User: An arginine on a strand of my target, an AsnC family transcriptional regulator from Actinomycetota, faces several loops of my antibody Fv.

Target: MIKAYILVQTEVGAAGQVTETVRSLPGVRSAEIVAGPYDAIVVAEAPTVQSLGREVIAAVQEVPRITRTTTCTVVEF

Starting Fv: VH: QVQLVQSGAEVKKPGSSVKVSCKASGYDFETYAIHWVRQAPGQGLEWMGEINPAIDRTDYNQRFKGRVTITADESTSTAYMELSSLRSEDTAVYYCARGSGETRQALAIWGQGTLVTVSS VL: DIVMTQTPLSLSVTPGQPASISCRSSQSLVAVDGWSQLHWYLQKPGQSPQLLIYEASKRASGVPDRFSGSGSGTDFTLKISRVEAEDVGVYYCMQSHSFPITFGQGTKLEIK

How do they meet?

Expert: Every structure and binding outcome here is predicted, not measured. Numbering runs sequentially along each chain, and your arginine is target R29. It forms salt bridges with VL D33 and E55, hydrogen-bonds to VL Q37 and rests against VL A31. Nearby, VH loops cover target E20, S24 and L25.

User: Does VL E55N weaken binding?

Expert: Yes, predicted binding falls sharply. The CDR-L2 glutamate pairs with target R29, whereas the asparagine variant has no reliable docking position. A shorter, neutral amide probably cannot replace that salt bridge.

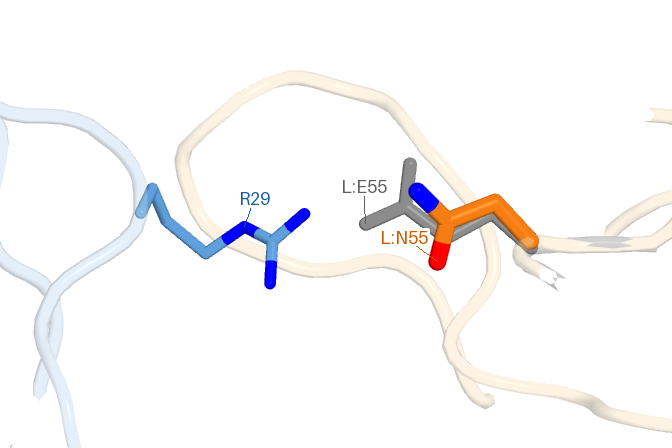
VL E55N is overlaid on the earlier pose, with the old side chain gray, the new one orange and target R29 blue. Only one of the repeated predictions is pictured each time, with dashes for its possible hydrogen bonds; some don't hold up in repeat predictions, and the text doesn't count them.

User: Can I order VL E55W without worrying about losing binding?

Expert: No, binding is expected to drop steeply, and no convincing complex emerges. Tryptophan offers a ring that could stack on arginine, but like asparagine it lacks the negative charge that target R29 seems to favor here.

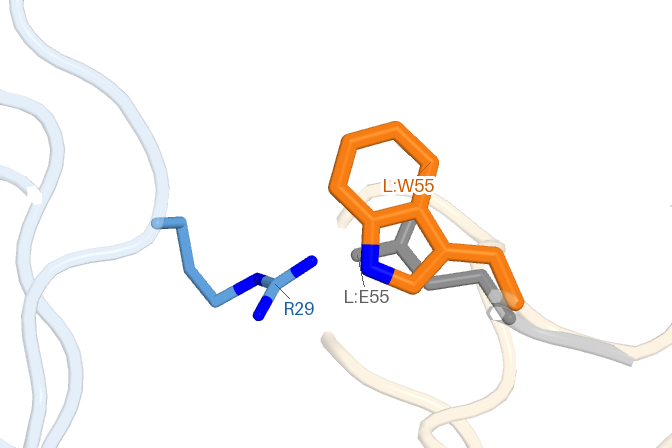
VL E55W is laid onto the earlier pose beside target R29.

User: What does VH R57S+R104Q do to affinity?

Expert: It greatly reduces predicted affinity. In the reference, our best design so far, VH R57 in CDR-H2 hydrogen-bonds to the backbone of target E55, while VH R104 in CDR-H3 sits near the similarly positive target R29. The variant cannot be placed with confidence. Serine may be too short to reach that backbone, but this round cannot separate the swaps.

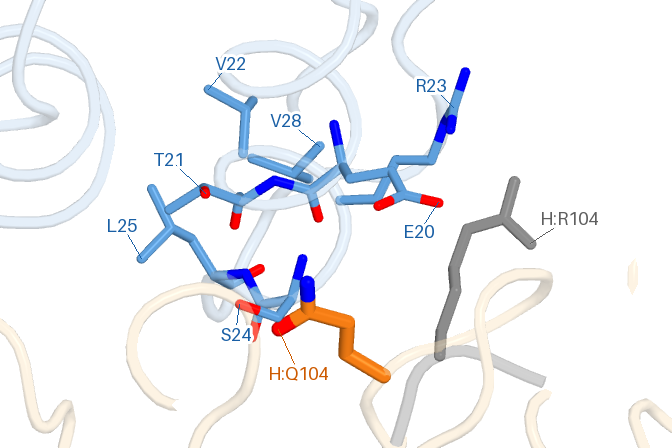
VH R104Q is superimposed on the earlier pose near target E20, R23, S24 and V28.

User: Is VH N52D worse at binding than the reference?

Expert: Yes, it is modelled as far worse. This CDR-H2 asparagine lies against target L25, and with aspartate the binding arrangement becomes uncertain. The two are similar in size, so the likely cost is putting a charge against a hydrophobic leucine.

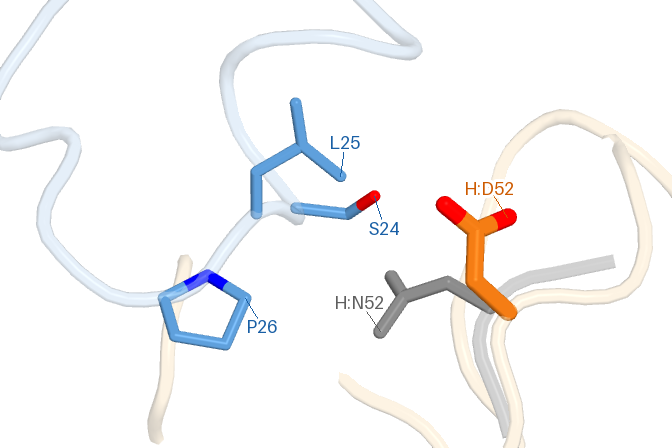
VH N52D is overlaid on the earlier pose with target S24, L25 and P26.

User: How should VH Q105H rank against the reference?

Expert: Above it in predicted binding. The CDR-H3 glutamine only grazes target S24, L25 and P26. Histidine settles against target S24 and hydrogen-bonds to the backbone of V28, perhaps because its rigid ring holds a polar nitrogen in place. This variant becomes the reference.

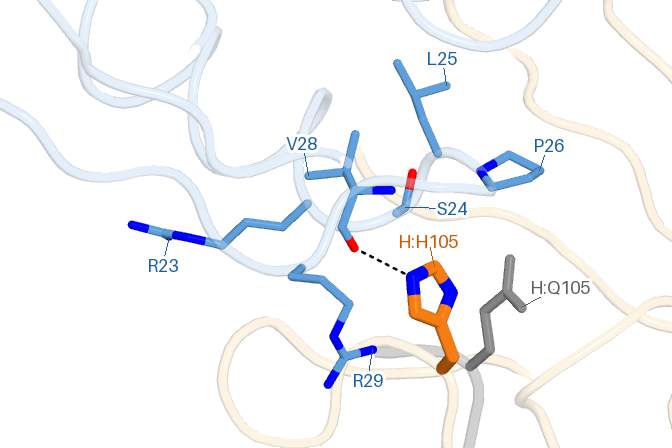
VH Q105H is shown with target S24, L25, P26 and V28.

User: Does VL V32G+Q37P weaken binding?

Expert: Yes, severely, according to the prediction. Both positions lie in CDR-L1. VL V32 contacts target K3 and E45, with a hydrogen bond from its backbone to E45, while VL Q37 touches and hydrogen-bonds to target R29. The variant finds no dependable fit. Glycine removes packing surface, and proline removes the side-chain amide and may distort the loop, so either could be responsible.

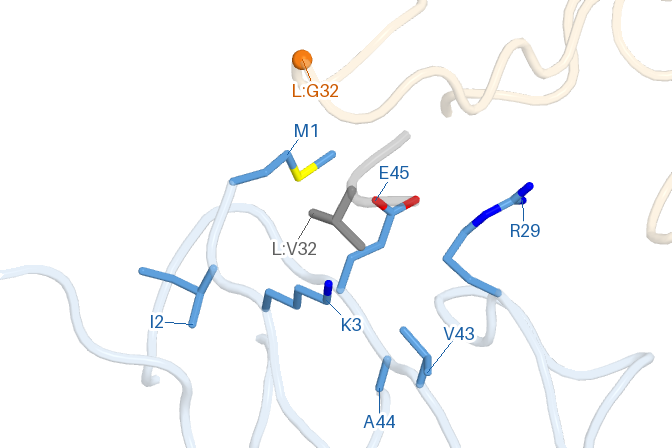
VL V32G is laid onto the earlier pose near target M1, K3 and E45.

User: Can I order VH R104P without losing binding?

Expert: Yes, binding is predicted to improve. In the current reference, this arginine leans on target R23 and hydrogen-bonds to the backbone of target R29, but brings its own charge close to that residue's. Proline keeps the R23 contact and gives up the hydrogen bond. Relief of repulsion, and possibly a stiffer CDR-H3, may outweigh that loss. VH R57 also gains contact with target P26. The swap joins VH Q105H in the reference.

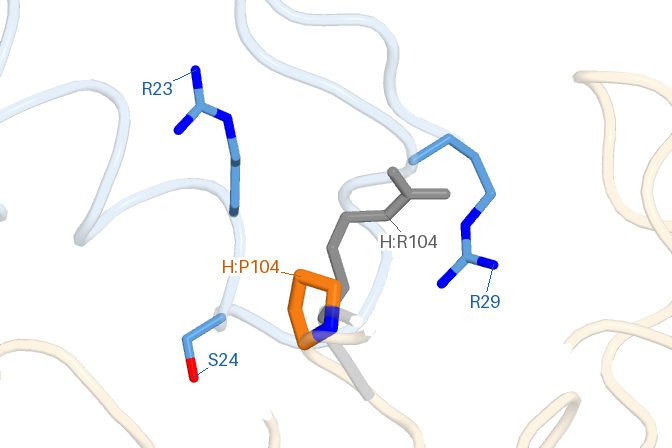
VH R104P appears beside target R23, S24 and R29.

User: What does VL V32S do to affinity?

Expert: It lowers computed affinity. Serine keeps valine's contacts with target K3 and E45 and even adds a hydrogen bond to E45. Elsewhere, VH D28 gains a hydrogen bond to target Q17, while packing is lost between VH R57 and target P26 and between VL D33 and target R29. These mixed changes don't clearly explain the drop, though valine's branched, nonpolar shape may fit better.

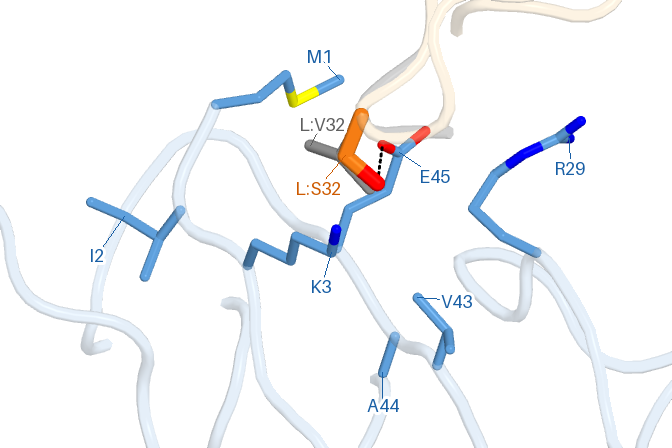
VL V32S is shown with target K3, R29 and E45.

User: Is VL A31Y a worse binder than the reference?

Expert: Yes, much worse in the prediction. The CDR-L1 alanine sets its methyl group against target R29, and with tyrosine there is no trustworthy placement. The ring probably crowds the arginine and its surrounding VL partners.

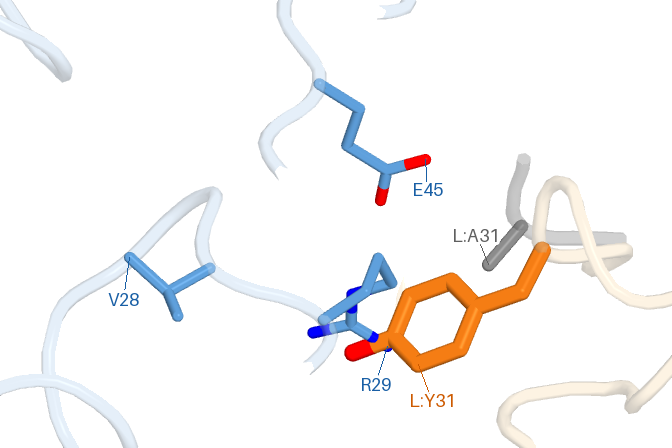
VL A31Y is superimposed on the earlier pose near target V28, R29 and E45.

User: Where does VH H105R + VL A31L rank?

Expert: Far below the reference in modelled binding. VH H105 hydrogen-bonds to the backbones of target R23 and V28 and rests on S24, while VL A31 touches target R29. The variant's contacts are too uncertain to describe. Arginine adds positive charge near the target's arginines and leucine adds bulk, but neither effect is isolated here.

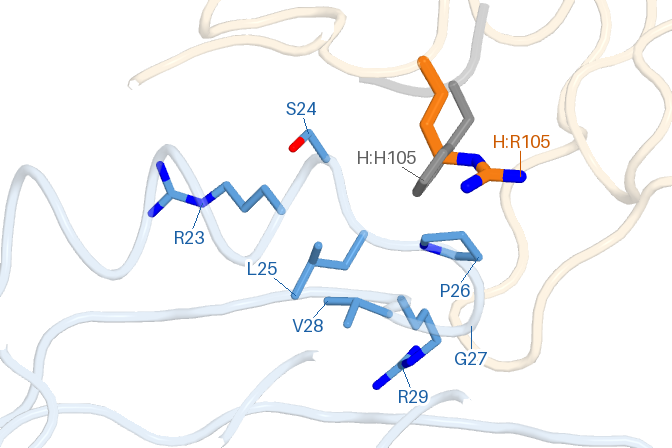
VH H105R appears with target R23, S24, V28 and R29.

User: Does VL A31Q weaken binding?

Expert: Yes, a large loss is expected. Alanine's contact with target R29 gives way to an unresolved interface. Aromatic, aliphatic and polar replacements have all fared badly, which suggests a size limit, although leucine came with another swap.

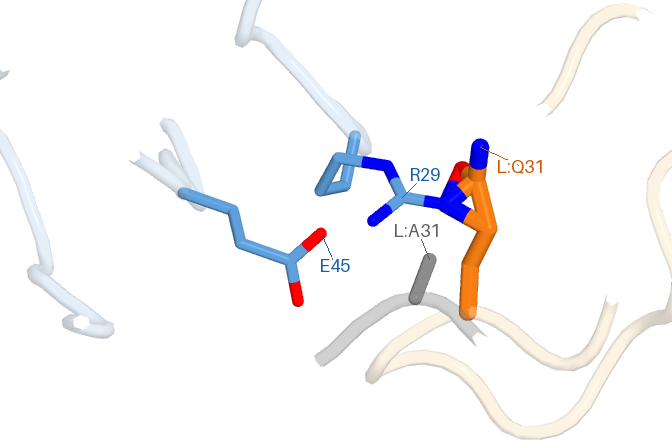
VL A31Q is shown beside target R29 and E45.

User: Is VL V32K safe to order if I want to keep binding?

Expert: No, predicted binding drops heavily. Valine sits against target K3 and E45, whereas the lysine variant has no well-defined binding mode. Lysine could in principle pair with target E45, but its length and the nearby positive K3 may count against it.

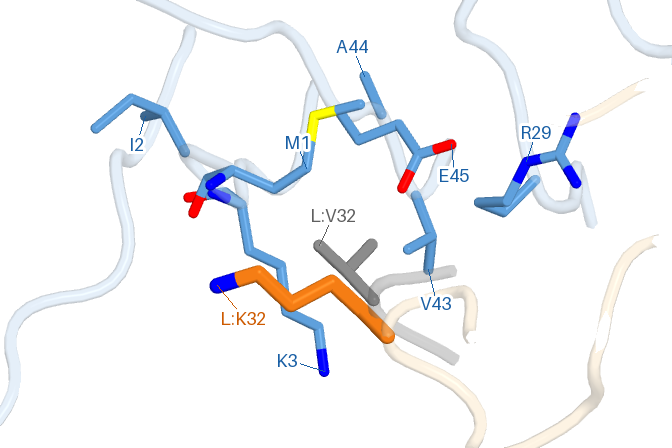
VL V32K is overlaid on the earlier pose with target K3, R29 and E45.

User: What does VH D59S + VL W35I do to affinity?

Expert: It raises predicted affinity. VH D59 in CDR-H2 just brushes target P26, and serine makes no lasting contact. VL W35 in CDR-L1 has no consistent contact, and isoleucine only skims target R29.

The clearer change is at VH R57, which leaves target P26 and the target E55 backbone to lie against A59 and form a salt bridge with E62. VL Q37 also loses its packing against target R29. Removing the nearby aspartate might free VH R57 to turn, but neither swap can be credited alone. Both enter the reference.

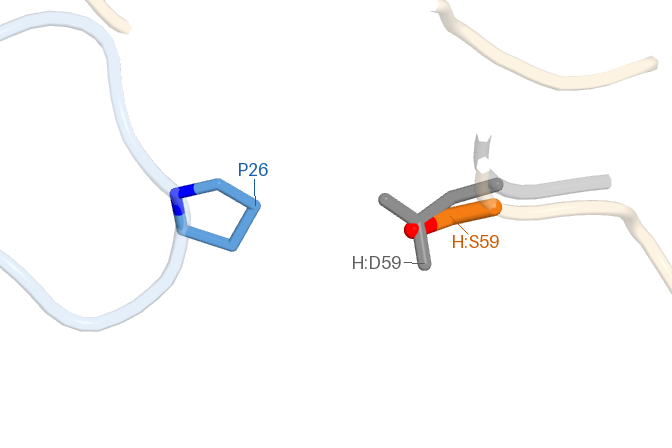
VH D59S appears near target P26.

User: Is VH Y32S+I55L worse at binding than that reference?

Expert: Yes, it is computed to be worse. VH Y32 in CDR-H1 hydrogen-bonds to target E20, while serine merely grazes target S24. In CDR-H2, leucine keeps isoleucine's contacts with target L25, A59, E62 and V63. Target S24 gains a hydrogen bond to VH N52 and loses one to the VH A33 backbone. The missing tyrosine bond is a plausible cause, but leucine's different branching could also matter.

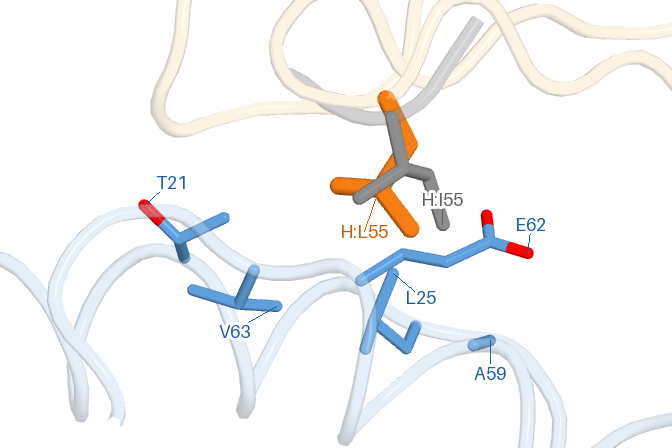
VH I55L is shown among target L25, A59, E62 and V63.

User: How should VH I55Y rank?

Expert: Far below the reference for predicted binding. Isoleucine nestles among target L25, A59, E62 and V63, and the tyrosine variant cannot be reliably positioned. This largely nonpolar pocket is probably too small for a hydroxyl-bearing ring.

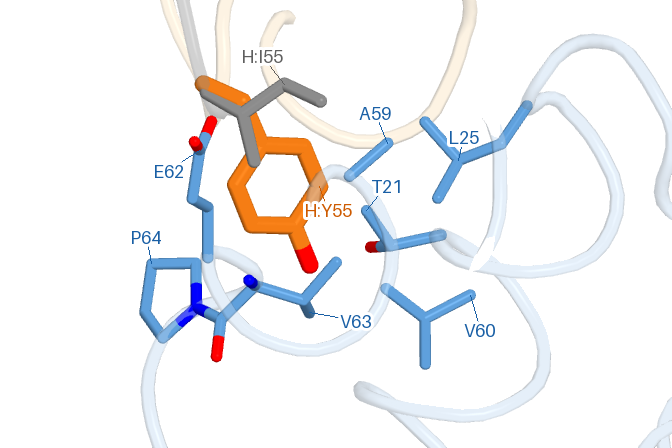
VH I55Y is laid onto the earlier pose among target L25, A59, E62 and V63.

User: Which design comes out best?

Expert: The one carrying VH D59S+R104P+Q105H and VL W35I. It is predicted to bind far better than the start, with a confidently modelled interface.

Its sequence: VH: QVQLVQSGAEVKKPGSSVKVSCKASGYDFETYAIHWVRQAPGQGLEWMGEINPAIDRTSYNQRFKGRVTITADESTSTAYMELSSLRSEDTAVYYCARGSGETPHALAIWGQGTLVTVSS VL: DIVMTQTPLSLSVTPGQPASISCRSSQSLVAVDGISQLHWYLQKPGQSPQLLIYEASKRASGVPDRFSGSGSGTDFTLKISRVEAEDVGVYYCMQSHSFPITFGQGTKLEIK

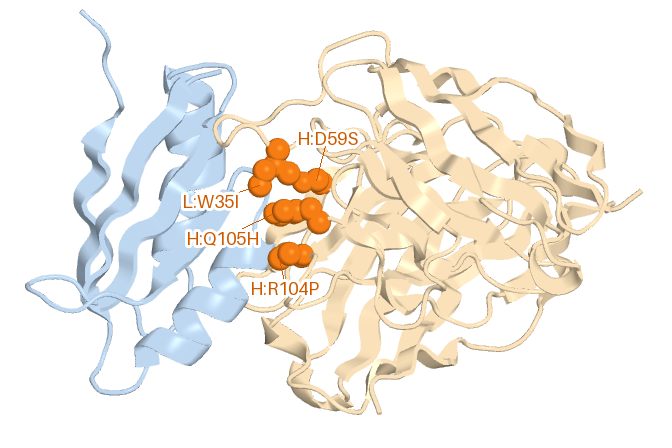
The whole final complex shows the target in pale blue, the binder in pale orange and the side chains that differ from the start as orange spheres.

User: What does this target want from a binder?

Expert: Around target R29, the predictions favor a small VL A31, an acidic VL D33 and a hydrogen-bonding VL Q37. They also favor keeping VL E55, although its starting salt bridge is not among the final contacts. Compact nonpolar side chains suit VL V32, against target M1, K3 and E45, and VH I55, in the pocket by target L25. Neutral VH N52 also covers that leucine, and VL F99 covers target P26.

In CDR-H3, the favored pair is VH P104 against target R23 and VH H105 bonding to the target backbone. Longer side chains reach the target's acids, with VH Y32 meeting E20 and VH R57 meeting E62, though neither was varied alone.

The predictions argue against bulk at VL 31 or VH 55, serine or lysine at VL 32, negative charge at VH 52, and positive charge close to target R29.